Designing a nanobody against a Linum TF-B3 domain-containing protein

The nanobody covered a patch of strands and loops on its target, a TF-B3 domain-containing protein from Linum. This surface mixed hydrophobic and acidic side chains and included a stretch near the N-terminus.

Target sequence: MAEHAEGMPKPGRGNTSTSSVSPSFFITINPNHMKNHLVYLPTDFVFKHMKLENSTVMVYSDDGTGAWHLSFVFKQRSKSERGRGRGIFCGGWSAFCEDNSLKSGDICRFKLISRDEMEVTIERN

Starting nanobody: QVQLQESGGGLVQAGGSLRLSCAVSGITASNFLTYWYRQAPGKQRELVAIITRLGKLLYADSAKGRFTISRDNTKNTVYLQMDNLKPEDTAVYYCNAYRRGVLYWGQGTQVTVSS

Predicted structure:
């Protein structure tokens, strides 16, 4: 039996799971992010760190008070359009903005915890 | 010393029910975001259910309507009630506690649902 499978969590004695360089990105909130009910993610982050397929990403506040699931949609470009596809948070984005009372200029930093989980921190500006 | 100890797994026929328990010691479970995830052999782990510090509940689509997460603060224990079980629910179920970059997890409990 493999005692250590890829993706298996450590036993329940860990005190800190330090991600020495955890992939992250930030989004500076503007009115369109709230009006359009979606946000485009940085293209380099998407291609380096995410599966290029539709999925759900679970987002947790760092203080443990909030949790959201956001639909991640990967839109490939059509044959009539040139360029790379784009990653989007959409389903759940409006609720996330509302629950966090996001305003223009606020910065949301998303940090990968695992393939489908992210921690969010919000800097008010 | 922090421990998260899962129990309540076992073999059950499809349509049946199980209640998983996550006994927490060394920390106060209500001070953390606590959650259940599961992993079947050869598959990526899957989030099942979350209860936040403030009692907000979140469920994966596969769990909605069938599973209920809860917390008993007097027993420092988090539960997962699983009803109408299906063979697809067969997995090792793990309890996690997370806050501010600190993650604790248990050893897991096996759930096997026969058809």
């Amino acid at each position: 039996m493999a005692e250590h499978a890829e993706g298996m969590p450590k036993p329940g004695r860990g005190n800190t799971s330090t991600s020495s360089v955890s992939p992250s990105f930030f989004i500076t909130i503007n009115p369109n992010h709230m009006k359009n009910h979606l946000v485009y993610l940085p293209t380099d982050f998407v291609f380096k760190h995410m599966k290029l397929e539709n999925s759900t990403v679970m987002v947790y506040s760092d203080d443990g008070t909030g949790a959201w699931h956001l639909s991640f949609v990967f839109k490939q470009r059509s044959k009539s359009e040139r360029g790379r596809g784009r990653g989007i948070f959409c389903g759940g984005w409006s609720a996330f903005c509302e629950d966090n009372s996001l305003k223009s200029g606020d910065i949301c930093r998303f940090k990968l915890i695992s393939r489908d989980e992210m921690e969010v921190t919000i800097e008010r500006n | 010393q922090v421990q998260l100890q899962e129990s309540g797994g076992g073999l059950v026929q499809a349509g049946g029910s199980l209640r998983l328990s996550c006994a927490v010691s060394g920390i106060t479970a209500s001070n953390f975001l606590t959650y259940w995830y599961r992993q079947a052999p050869g598959k990526q782990r899957e989030l099942v259910a979350i209860i936040t510090r403030l009692g907000k509940l979140l469920y994966a689509d596969s769990a909605k309507g069938r599973f209920t997460i809860s917390r008993d603060n007097t027993k420092n224990t988090v539960y997962l009630q699983m009803d109408n079980l299906k063979p697809e629910d067969t997995a090792v179920y793990y309890c996690n506690a997370y806050r501010r970059g600190v993650l604790y997890w248990g050893q897991g409990t096996q759930v096997t649902v026969s058809s």

All structures were modelled, and every binding outcome was predicted from them rather than measured. Residues are numbered sequentially along each chain, not by an antibody scheme, and all changes were made in the binder.

1. R53F and K56Y replaced two basic CDR2 residues with aromatics. R53 had hydrogen-bonded to the target backbone at D63 and G64, while K56 had bonded to the backbone of target A67 and formed a salt bridge with target D99. The pair was expected to weaken binding greatly and was dropped. No reliable pose emerged, perhaps because those polar links had anchored CDR2.

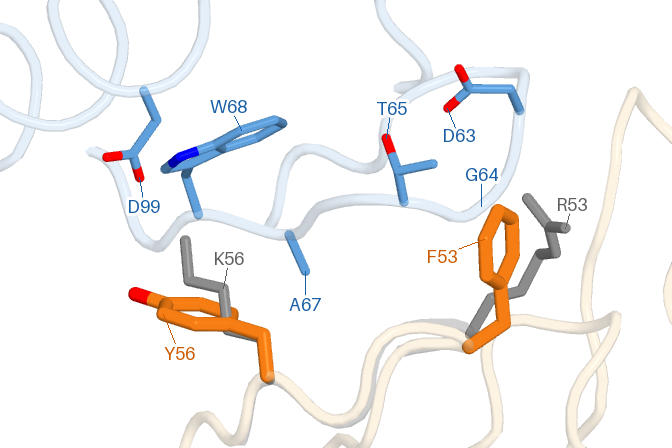
R53F and K56Y near target D63, G64, A67 and D99, with old side chains gray, new ones orange and target residues blue. In every panel, a dashed line is a polar contact in that particular model; the discussion ignores those that don't recur across predictions.

2. L33V shortened a CDR1 side chain resting on target Y60 and G64, and Y104R replaced a CDR3 ring lying against target N15. This candidate's predicted engagement faded, and it was set aside. V33 kept its partners, R104 only grazed the target, and the pose shifted, separating binder I50 from target Y60. Either change could have been responsible.

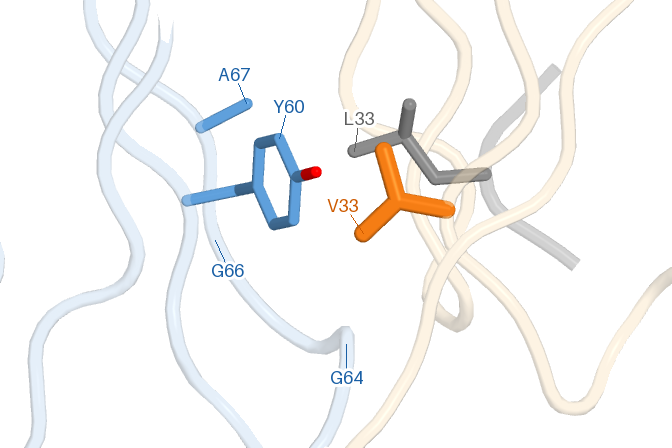
L33V near target Y60, G64, G66 and A67.

3. Y98F and Y104M replaced two CDR3 tyrosines. Y98 had touched target I113 and hydrogen-bonded to target E119, while Y104 had met target N15. When both were introduced, predicted binding improved greatly, making this the best design so far. F98 lost the hydrogen bond but nestled against target Y60, I113 and E119. M104 met target T16, and binder L103 gained a backbone bond with target S17. Removing the hydroxyl may have let the ring settle better, although neither change was tested alone.

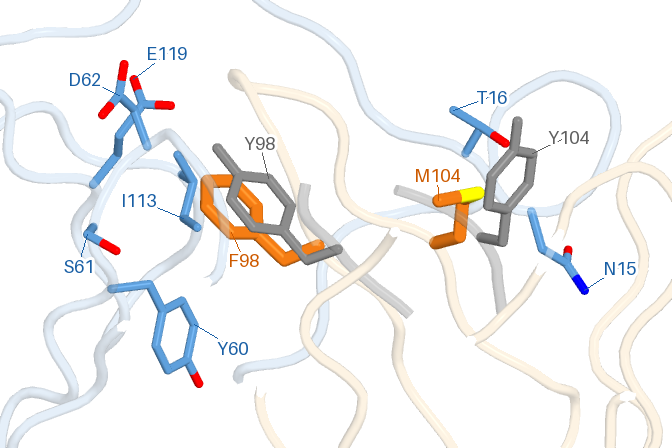
Y98F and Y104M near target N15, T16, Y60, I113 and E119.

4. L54R and L58F replaced CDR2 leucines that touched target T65 and H69, respectively. They were expected to weaken binding and were not kept. R54 still reached T65, but F58 had no lasting contact, suggesting that a rigid ring fitted this strand less well than leucine.

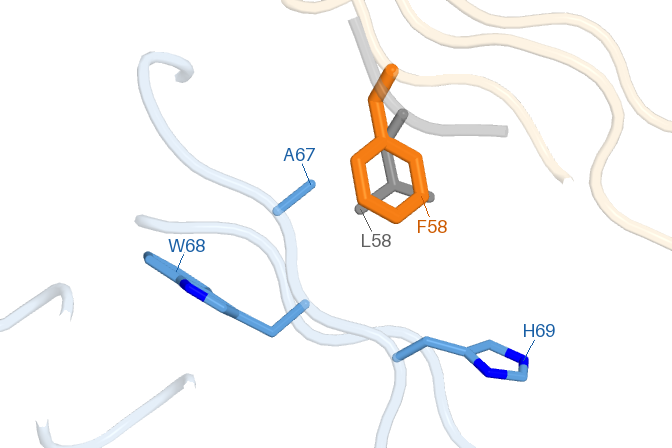
L58F near target A67, W68 and H69.

5. L54V, F98Y and R100K came together. L54 had touched target T65, F98 had lain against target Y60, I113 and E119, and R100 had shared a backbone bond with target D62. Modelled engagement faded, so candidate 3 stayed. These contacts all survived, and Y98 regained its bond to E119, leaving the loss unexplained.

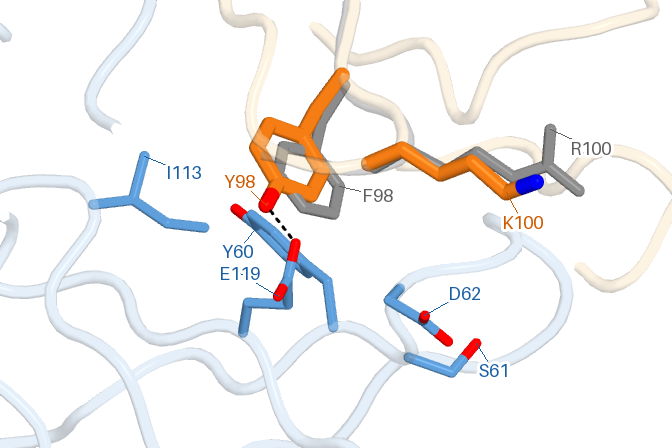
F98Y and R100K near target Y60, D62, I113 and E119.

6. Y59Q altered a CDR2 residue that grazed target H69, and M104E replaced the methionine on target T16. When they entered the best design so far, predicted binding weakened, and both were discarded. Q59 made no stable contact, E104 only brushed the target, and binder L103 and W105 lost backbone bonds to target S17 and N15. The carboxylate may have unsettled this backbone pairing.

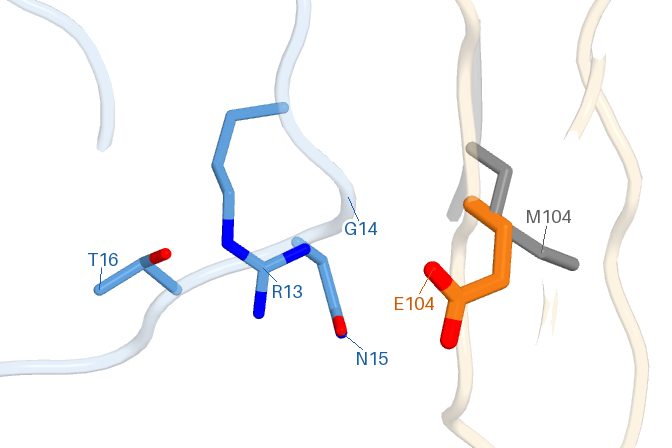
M104E near target R13, G14, N15 and T16.

7. I50D and R53F changed CDR2, where I50 had rested on target A67 and R53 had bonded to the target backbone at D63 and G64. They were expected to weaken binding sharply and were rejected. No dependable pose was found. Burying a charge and losing arginine's hydrogen bonding were both plausible causes.

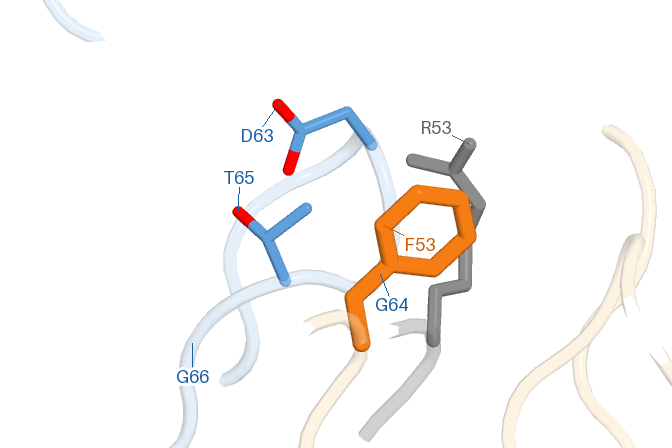
R53F, laid onto the earlier design's pose, near target D63, G64, T65 and G66.

8. L33M lengthened the side chain on target Y60 and G64, and G101A added a methyl group where the CDR3 backbone bonded to target E119. Engagement likely faded in the model, and neither change was kept. M33 additionally reached target G66 and A67 while A101 retained the bond, so the contacts did not explain the result.

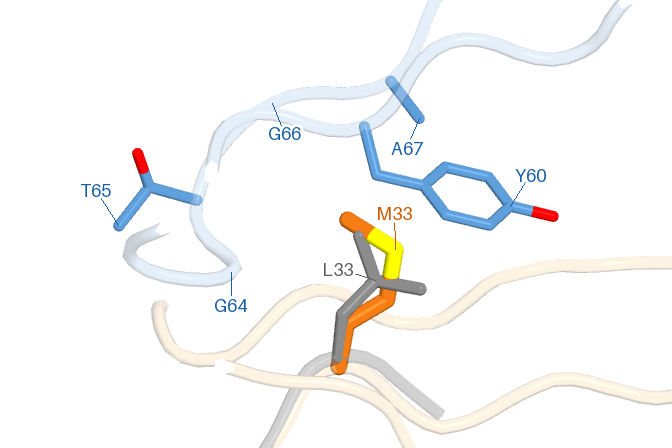
L33M near target Y60, G64, G66 and A67.

9. L33N and G101Y revisited the leucine on target Y60 and G64 and the glycine bonded to target E119. When they were introduced, predicted binding weakened severely, and the candidate was dropped. It could not be placed reliably on the target. Asparagine may have suited the aromatic surface poorly, or tyrosine may have crowded the CDR3 loop.

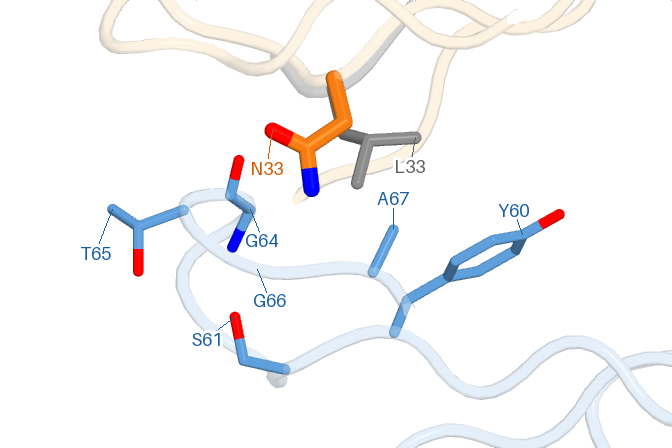
L33N, laid onto the earlier design's pose, near target Y60, G64 and A67.

10. L54P, L103K and M104L changed residues that, respectively, touched target T65, paired with the backbone of target S17 and rested on target T16. The set was expected to weaken binding and was left behind. P54 kept its contact, and K103 formed a salt bridge with target E117, but the S17 bond and T16 contact disappeared. The new charge pair apparently did not repay those losses.

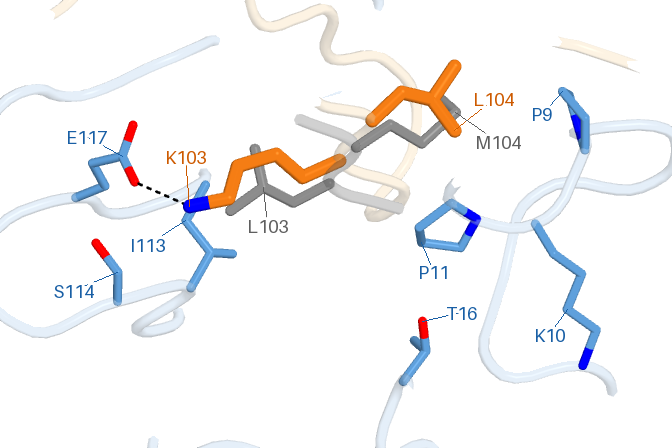
L103K and M104L near target P9, T16, I113 and E117.

11. Y59H and R99H put histidines in place of a tyrosine skimming target H69 and a CDR3 arginine lying against target D63. Predicted engagement faded, so candidate 3 remained. H59 had no persistent contact, H99 still met D63, and binder R100 gained a salt bridge with target D62. The contacts gave no clear cause, although removing a positive charge beside this acidic loop may have mattered.

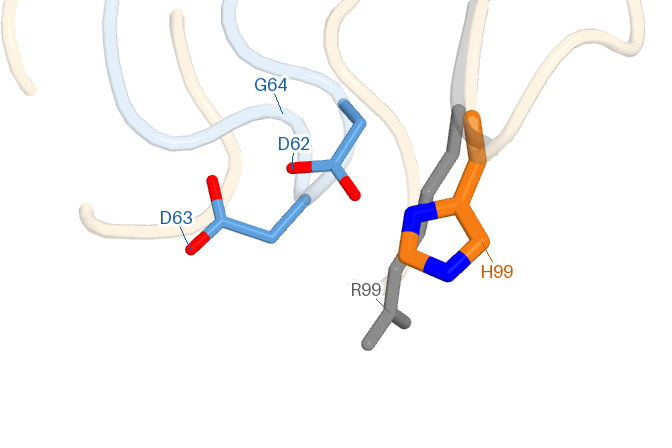
R99H near target D62, D63 and G64.

12. I50Y enlarged the side chain on target A67, and R100H altered the residue paired with the backbone of target D62. With both introduced, computed binding weakened, and neither was retained. Y50 reached target M58 and Y60 and hydrogen-bonded to target H69, while H100 kept its pairing and added contact with target D63. These gains did not account for the decline, a reminder that added contacts need not mean a better fit.

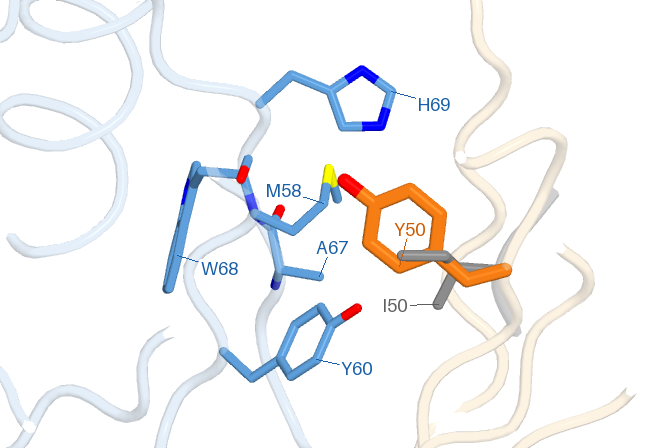
I50Y near target M58, Y60, A67 and H69.

13. L57T, Y59H and L103Y spanned CDR2 and CDR3. L57 had lacked a stable contact, Y59 had grazed target H69, and L103 had paired with the backbone of target S17. The trio was expected to improve binding and became the best design so far. Y103 preserved the pairing, lay against target Y60 and hydrogen-bonded to target Y60 and E119. The H59 backbone bonded to H69, while T57 remained uninvolved. Tyrosine's ring and hydroxyl plausibly suited this aromatic and acidic patch, though its contribution was not isolated.

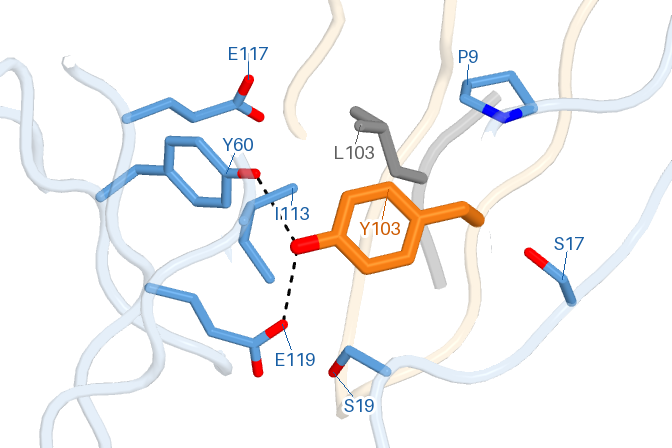
L103Y near target P9, S17, Y60, I113 and E119.

14. L58D, G101D and M104E introduced acidic side chains. L58 had lain across target M58, A67, W68 and H69, G101 had sat loosely near target residues including D62 and E119, and M104 had touched target T16. Predicted engagement faded steeply, and all were discarded. In a shifted pose, D58 lost its partners, D101 made only glancing contact and E104 moved to target G12. Lost hydrophobic packing and repulsion from the target's acids were likely contributors.

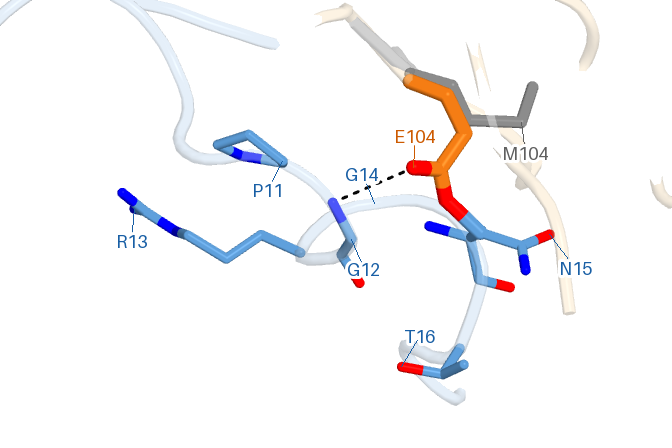
M104E, with the old binder laid onto the new pose, near target G12, R13, N15 and T16.

15. L58F replaced the leucine on target M58, A67, W68 and H69, and Y103H replaced the tyrosine bonded to target S17, Y60 and E119. When they were introduced, predicted binding weakened greatly, so candidate 13 stayed. The pose moved, F58 held only M58 and A67, and H103 traded tyrosine's bonds for a backbone bond to target N15. Histidine was perhaps too short to stand in for tyrosine, and F58 may have added to the cost.

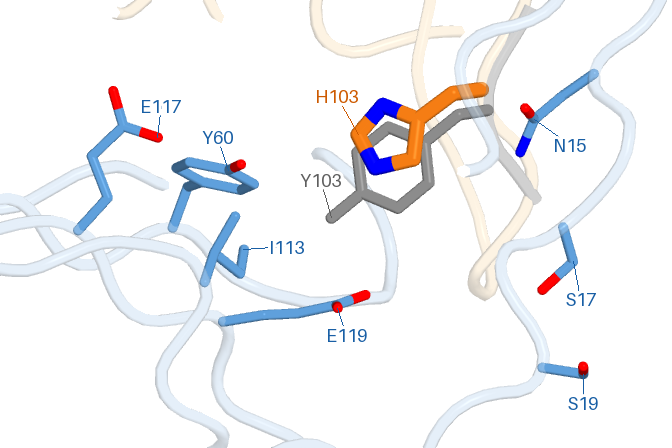
Y103H near target N15, S17, Y60 and E119.

16. T34M changed a CDR1 residue without a regular target partner, and M104R replaced the methionine on target T16. The pair was expected to improve binding and was kept. M34 stayed off the interface, R104 still rested on T16, and binder framework residue D61 gained a hydrogen bond to target T56. The local contacts did not explain the gain. R104 had also appeared in candidate 2, so its value may have depended on the surrounding sequence.

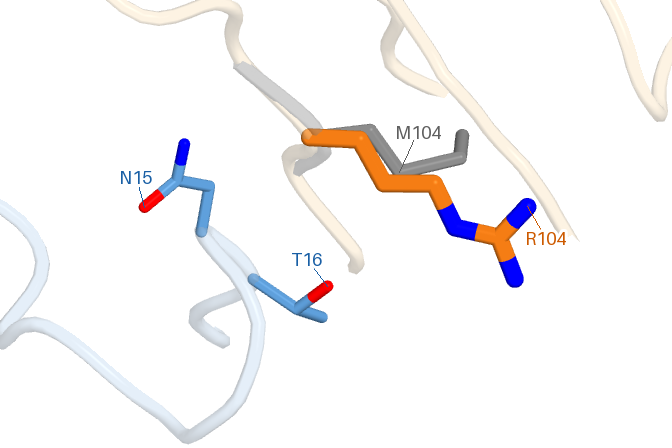
M104R near target N15 and T16.

Candidate 16 was the best overall, with predicted binding far better than that of the starting nanobody. It differed from the start by T34M, L57T, Y59H, Y98F, L103Y and Y104R.

Final nanobody: QVQLQESGGGLVQAGGSLRLSCAVSGITASNFLMYWYRQAPGKQRELVAIITRLGKTLHADSAKGRFTISRDNTKNTVYLQMDNLKPEDTAVYYCNAFRRGVYRWGQGTQVTVSS

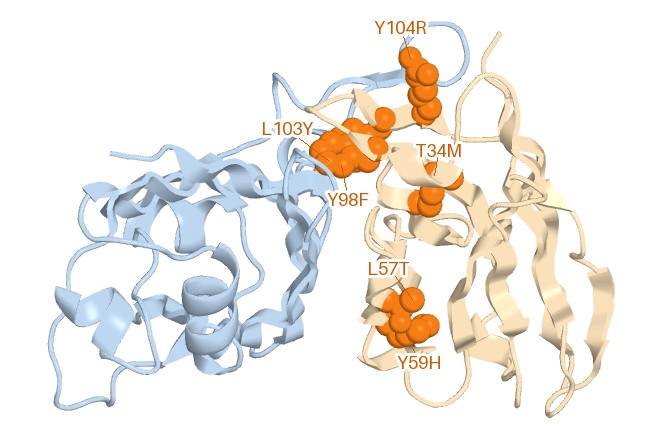
The whole final complex, with the target pale blue, the binder pale orange and side chains that differ from the start as orange spheres.

The predictions favored a binder that surrounded target Y60 with hydrophobic side chains. In CDR3, that meant phenylalanine at 98 and tyrosine at 103, which also bonded to target E119. Methionine or arginine at binder 104 rested on target T16, flanked by backbone bonds from binder Y103 and W105. Elsewhere on the binder, the favored designs kept aliphatic L33, I50 and L58, a small G101, R45 paired with target E117, and R53, R99 and R100 along the target's acidic loop around D63.

The predictions disfavored candidates with acids at binder positions 50, 58, 101 or 104, aromatic rings at 50, 53 or 58, or changes that broke the backbone pairing with target S17. Because changes always came in groups, each single-position preference remained an inference.